# A minibinder against a helix-and-strand surface of A8XHQ1

The surface that the binder covers on its target, the protein with UniProt accession A8XHQ1, combines a helical face with neighbouring strands and mixes nonpolar and charged side chains. The binder is a 110-residue minibinder.

Target sequence: MVQIWQMEPYPCGDPRLPHHLFPPKKITPDELSKRTGTLYWKLDTLDQVALAKRLTTLKLEHNFKKEDIFTLDAETTANFDDKIEELFEESSVPFEQARMIIEGSAYYDVEDKNGQWVRIFCEYGDLILIPSNTCFRFTTTPKNFVKMRRFYKEEEGN

Starting binder sequence: SKTYRIEIRIEFDSPLEALMLAELFMVFLVDLLRKHGLTWRTEQRTTENGKIEYRFEIEGVSEEVARLIAELIRAYFPDAKVTIRKEGDGKLSPEEIKELAELILKEIEE

Predicted complex (target, then binder):
């Protein structure tokens, strides 16, 4: 089961720590969708044909025509600390975004309509879709490593 | 060390079959590229003739890995168009262009 939780309102210190409430408030994928519009799937990475079919369907349904692979690794990424800081800045884009984790782990934070932040713990096989004009933030976990496939619509993915 | 960028263009007549075949190839290629620690991107577009063009761009490869990838692409898509460019200044020396062209042509003839 994917781990999703309500974030503390003013996370202090290292953003790569969990920053959940005390006591923790877990959130279901259905609640994530209702609060933020963000969708979640667990993909079957053990069946390559099923995986290809699922990703083909996703690309057709959402008209995703561009893709890249994004790697962030403290051991090999030049200026890793600067990149992590930049990626954790609040961002919003006028298009939807899909991300599939293929190695390592990351946190995606999404702001709901009440200004509260939800943190999604993403790891191998997790696919998320963030709607247009949704505020989000990104960081790794303390393992400082993630590799993911990023999907974009034509002319909007830059 | 010198690194290269490979661009691969493949055309298909059928949109659904094209996307499925390309995604199967991507799943295979991701496993291969992961072992070599490389990055890539893809783009799909519909041409003016109604065909589907897939473009694969692979970055950060050595010349030897570039040749290996070209061989793999020929095995799956013999009519694919492959372009190789040296990274950095975006230019290859005349000698590098000649060497890469000879490598690619030799692989085509096999």
């Amino acid at each position: 089961m994917v781990q999703i939780w309500q974030m503390e309102p003013y996370p202090c210190g290292d953003p790569r720590l969990p920053h959940h409430l005390f006591p923790p408030k877990k959130i279901t994928p259905d609640e994530l969708s209702k609060r933020t519009g963000t969708l979640y799937w667990k993909l079957d990475t053990l069946d390559q044909v099923a995986l290809a079919k699922r990703l083909t369907t996703l690309k057709l349904e959402h008209n995703f025509k561009k893709e890249d692979i994004f790697t962030l690794d403290a051991e090999t990424t030049a200026n890793f600390d600067d990149k992590i800081e930049e990626l954790f800045e609040e961002s919003s884009v006028p298009f939807e975004q899909a991300r599939m984790i293929i190695e390592g782990s990351a946190y995606y934070d999404v702001e709901d309509k009440n200004g509260q932040w939800v943190r999604i713990f993403c790891e191998y096989g997790d696919l998320i879709l963030i709607p247009s004009n949704t505020c989000f933030r990104f960081t790794t976990t303390p393992k400082n490593f993630v590799k993911m496939r990023r999907f974009y619509k034509e002319e909007e993915g830059n | 060390s010198k690194t290269y960028r490979i661009e691969i263009r493949i055309e298909f007549d059928s949109p659904l079959e094209a996307l499925m075949l390309a995604e199967l190839f991507m799943v295979f290629l991701v496993d291969l590229l992961r072992k070599h620690g490389l990055t890539w991107r893809t783009e799909q577009r519909t041409t003016e003739n109604g065909k589907i063009e897939y473009r694969f761009e692979i970055e950060g490869v050595s010349e030897e890995v570039a040749r290996l990838i070209a061989e793999l692409i020929r095995a799956y898509f013999p009519d694919a168009k492959v372009t190789i460019r040296k990274e950095g200044d975006g230019k290859l020396s005349p000698e590098e262009i000649k060497e890469l062209a000879e490598l690619i042509l030799k692989e085509i003839e096999e």

Every structure and effect described here comes from comparing computed predictions, not from measurement. Each trial mutates the current lead, initially the starting design, and is judged against it. All mutations are in the binder.

## The first helix and second strand

Trial 1. Does L16Y with W40L render the binder less effective at binding the target?

Result: Yes, it is predicted to be less effective, and the starting design remains the lead. Position 16 in the binder's first helix gains an aromatic ring, while position 40 in its second strand loses one. Neither design can be placed reliably on the target, so contacts cannot explain the difference.

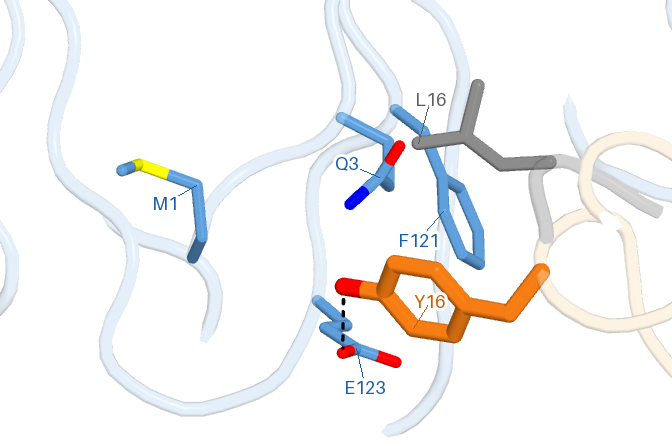
L16Y near target M1, Q3, F121 and E123, with the old binder overlaid on the new pose, the old side chain gray, the new one orange and target residues blue. Only one of the repeated predictions is pictured each time, with dashes for its possible hydrogen bonds; the discussion ignores those that don't recur across predictions.

Trial 2. Weaker or stronger: the binder with R34S and W40H?

Result: Weaker, by prediction, and both mutations are dropped. A long, positive side chain in the helix becomes a small polar one, and the strand's tryptophan becomes a smaller, more polar ring. The binder's placement is uncertain before and after, leaving the cause open.

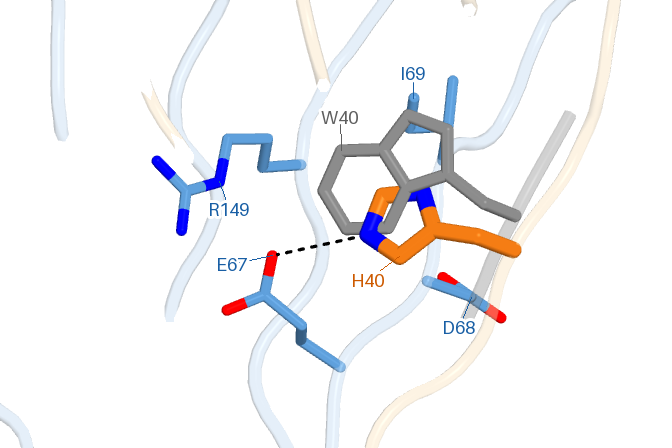
W40H beside target E67, D68, I69 and R149.

Trial 3. Is the variant with R41Y and E43Q an improvement over the current lead?

Result: No, it is a predicted step backward, and the lead stays. These mutations remove a positive and a negative charge from the second strand. Again there is no dependable pose from which to read a reason.

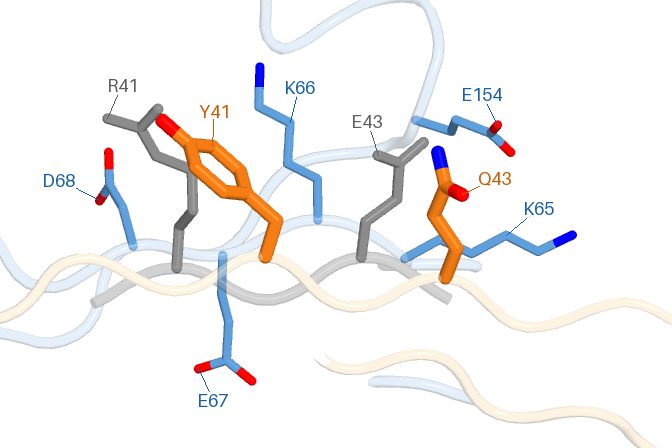
R41Y and E43Q with target K65, K66, E67, D68 and E154.

Trial 4. Does combining D31E, W40Y and T42V raise, lower or preserve binding?

Result: It raises predicted binding, and all three mutations enter the current lead. Where the starting design has no trustworthy pose, this variant settles against a target strand. Binder Y40 pairs backbone to backbone with target I69, hydrogen-bonds to target E67 and R149, and rests against E67, D68 and I69. Binder V42 lies against target E67 and pairs with its backbone. In the helix, binder E31 makes no consistent contact.

Tyrosine offers a hydroxyl that tryptophan, leucine and histidine lack, and valine suits an extended strand. Both plausibly help the strands pair, but no single mutation can take the credit.

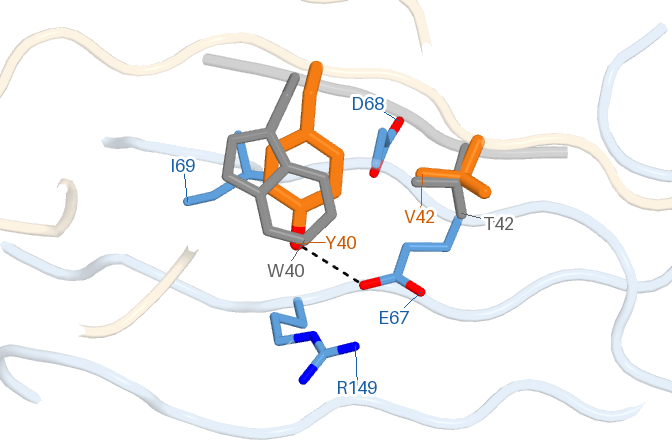
W40Y and T42V with target E67, D68, I69 and R149.

## The helical face and the adjoining strand

Trial 5. Do E23Q and E31D make the binder less effective?

Result: Yes, far less effective in the prediction, so neither is kept. In the lead, binder E23 touches target A52 and L55 and forms salt bridges with K59 and R149, although the like-charged target E67 is close. Glutamine cannot form salt bridges, and the variant has no reliable pose. Lost charge pairing is a reasonable explanation, but shortening position 31 may also matter.

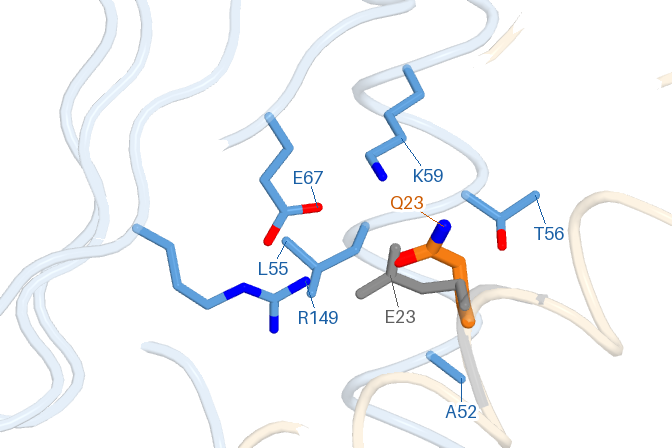
E23Q among target A52, L55, T56, K59, E67 and R149.

Trial 6. Weaker or stronger: the binder carrying L24S and E31D?

Result: Much weaker, as modelled, and the lead is unchanged. Binder L24 sits against V49 and A52 on the target helix, whereas the variant's placement is uncertain. Serine probably covers this nonpolar patch poorly, though its effect cannot be separated from that of E31D.

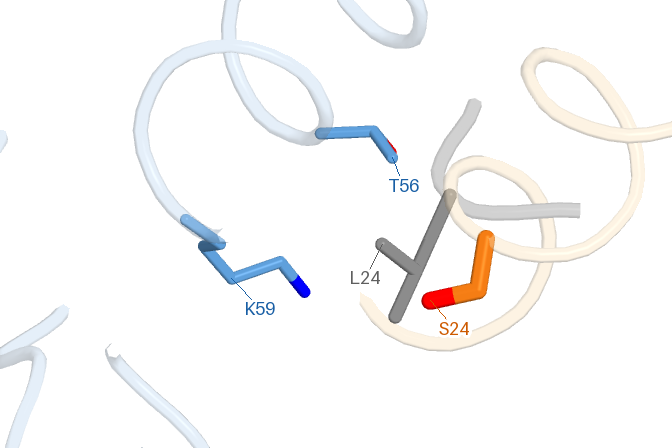
L24S near target T56 and K59, with the old binder overlaid on the new pose.

Trial 7. Does the variant with M20T and E31D improve on the current lead?

Result: No, it is a large predicted step backward and is set aside. The flexible side chain of binder M20 reaches from the helix to target A52 and K53. Threonine is shorter and less suited to a helix, which may be why no clear pose remains. E31D is again a possible contributor.

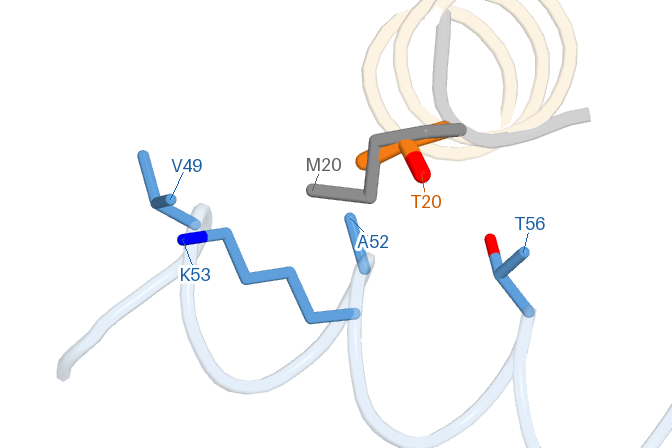
M20T with target V49, A52, K53 and T56.

Trial 8. Do V27W and V42E raise, lower or preserve binding?

Result: They sharply lower predicted binding, so both valines stay. Binder V27 fits against target Q48, L51 and A52, while binder V42 lies along target E67. The variant cannot be placed with confidence. Tryptophan may be too bulky between the helices, and glutamate may be repelled by target E67; either or both could be responsible.

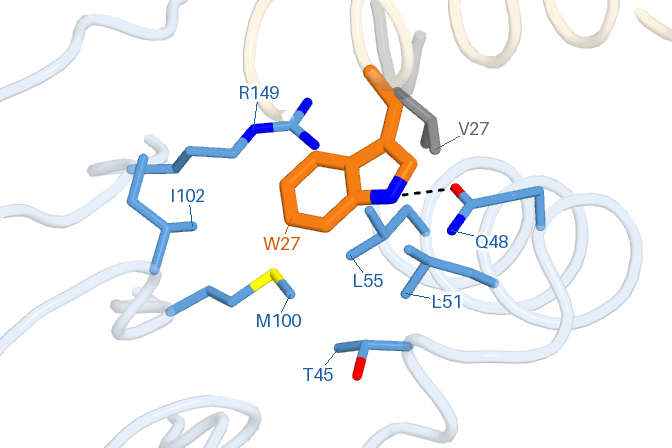
V27W among target T45, Q48, L51, L55, M100, I102 and R149.

Trial 9. Do V30A, E31D and V42T together render the binder less effective?

Result: Yes, it is expected to be far less effective, and the lead holds. Binder V30 leans on target R149, which alanine may struggle to reach. The other mutations restore starting residues, including at the strand position facing target E67. No dependable pose survives, so binder Y40 does not secure one in this setting. Every variant with E31D fares badly, which casts suspicion on that mutation even though binder E31 has no steady partner in this lead.

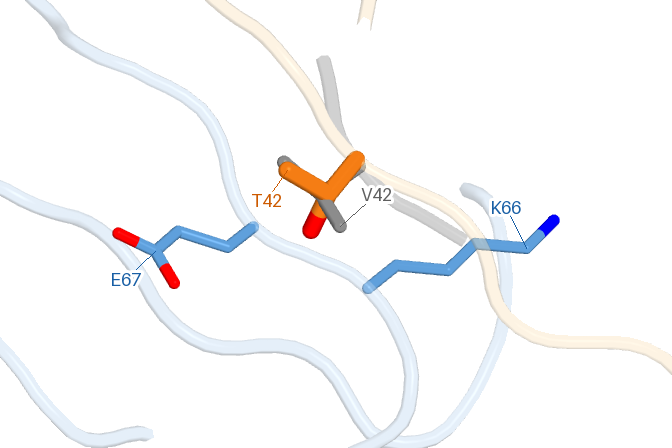
V42T beside target K66 and E67.

## Along the binder's helix

Trial 10. Weaker or stronger: the binder with V27I and F28K?

Result: Much stronger, by prediction, and this becomes the current lead. Binder I27 keeps valine's contacts with target Q48, L51 and A52 while adding a carbon. Binder F28 only grazes target Q48, whereas K28 hydrogen-bonds to it. Elsewhere, binder L24, M26 and V30 gain contacts with target Q48, E67 and I69, respectively. A snugger fit and a polar partner for the target glutamine could both contribute, but their shares are unknown.

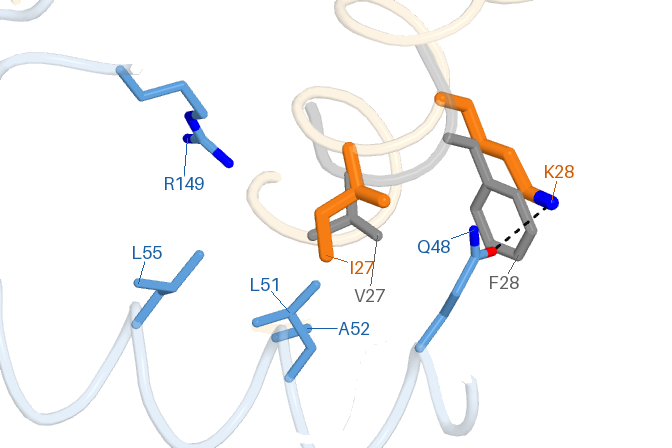
V27I and F28K with target Q48, L51, A52, L55 and R149.

Trial 11. Is the I27T variant an improvement over the current lead?

Result: No, it is a large step backward in computed binding, and isoleucine stays. Threonine still touches target Q48 but loses L51 and A52. The contacts just gained by binder L24, M26 and V30 also disappear. Binder L16 now meets target L60, and binder T39 hydrogen-bonds to the backbone of target I69, without making up the loss. This lone mutation shows that position 27 matters, probably because a smaller, polar side chain fills the nonpolar site poorly.

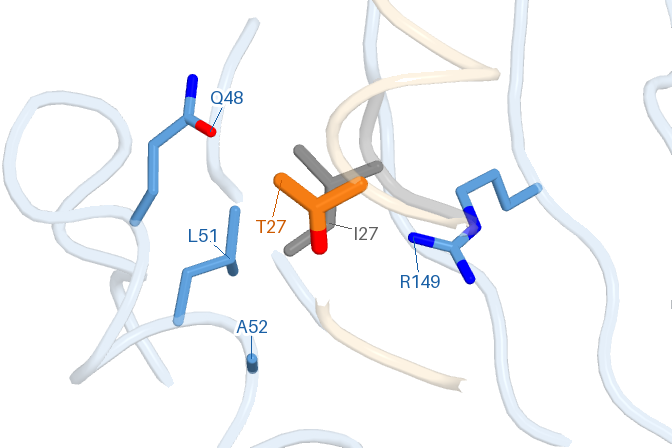
I27T with target Q48, L51, A52 and R149.

Trial 12. Does L33S raise, lower or preserve binding?

Result: It greatly raises predicted binding and joins the current lead. Binder L33 has no lasting contact with the target, while S33 hydrogen-bonds to target K147 through both backbone and side chain. A small polar residue seems better suited to this lysine.

Other contacts shift too. Binder L19 gains target T56, binder V30 moves from target I69 to I102, and binder L24 leaves target Q48. Binder R34 trades its salt bridge with target E103 for a hydrogen bond to the backbone of target I102. The benefit may partly reflect this resettling.

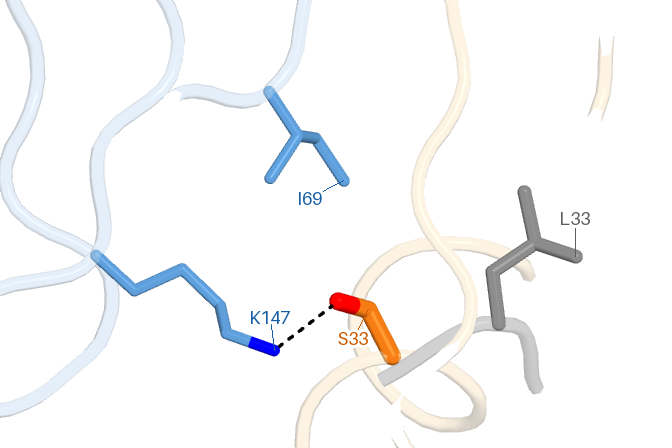
L33S beside target I69 and K147.

Trial 13. Do L24T and M26H leave the binder less effective?

Result: Yes, far less effective as modelled, and neither is carried forward. In the lead, binder L24 touches target A52 and binder M26 rests on target E67; the variant has no well-defined pose. Both replacements are more polar and less favorable in a helix, so either might disturb the fit.

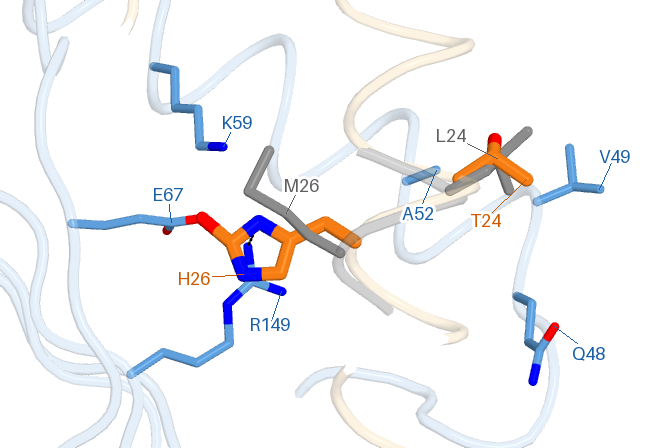
L24T and M26H with target Q48, V49, A52, K59, E67 and R149.

Trial 14. Weaker or stronger: the binder with M26R?

Result: Weaker, by prediction, so methionine stays. Arginine replaces a neutral contact with a salt bridge to target E67, but it also brings positive charge close to target K59 and R149. Binder M20 gains target V49, yet binder L19 loses target T56. The backbone of binder S33 loses its hydrogen bond to target K147, and binder R34 its bond to target I102. Repulsion and these losses appear to outweigh the new salt bridge.

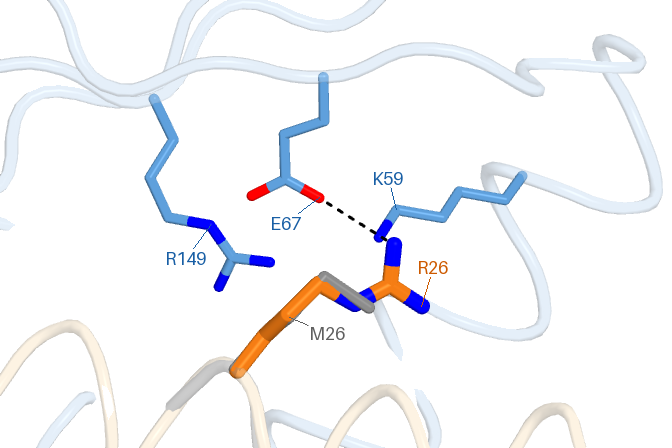
M26R with target K59, E67 and R149.

## The whole interface

The best design is the one from trial 12, carrying V27I, F28K, D31E, L33S, W40Y and T42V. It ranks far above the start, and its interface is predicted with confidence.

Final binder sequence: SKTYRIEIRIEFDSPLEALMLAELFMIKLVELSRKHGLTYRVEQRTTENGKIEYRFEIEGVSEEVARLIAELIRAYFPDAKVTIRKEGDGKLSPEEIKELAELILKEIEE

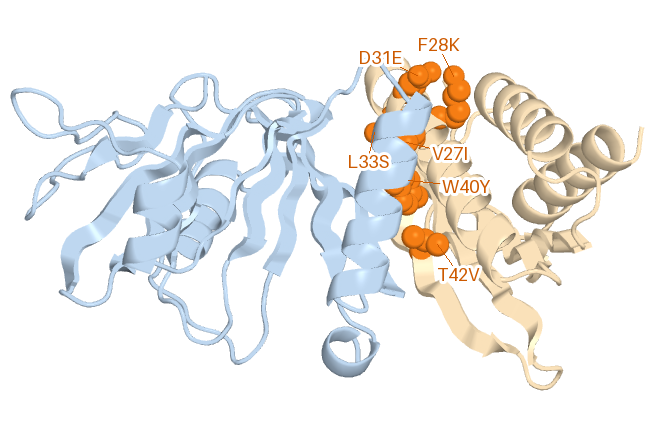
The final complex, with the target pale blue, the binder pale orange and side chains that differ from the start as orange spheres.

The predictions favor a binder that lays a helix against the target's helix and pairs a strand with its strand. On the binder helix, they favor nonpolar side chains at 20, 24 and 27 around target A52, with the most direct evidence for isoleucine at 27. Polar contacts flank this patch: binder E23 meets target K59 and R149, binder K28 and E31 hydrogen-bond to target Q48, binder S33 to target K147, and binder R34 to target I102 and Y124. Of these polar residues, only the serine is tested alone.

On the strand, binder Y40, V42 and Q44 pair with the backbone of target I69, E67 and K65, respectively. The favored combination has a hydrogen-bonding aromatic at 40 and a compact nonpolar residue at 42.

The predictions disfavor threonine at 27 and arginine at 26, where neutral methionine better suits the target's mixed charges. With less certainty, because the mutations come in groups, they also argue against small polar residues at 20 and 24, losing the charge at 23, a bulky ring at 27, shorter side chains at 30 and 31, and an acid at 42.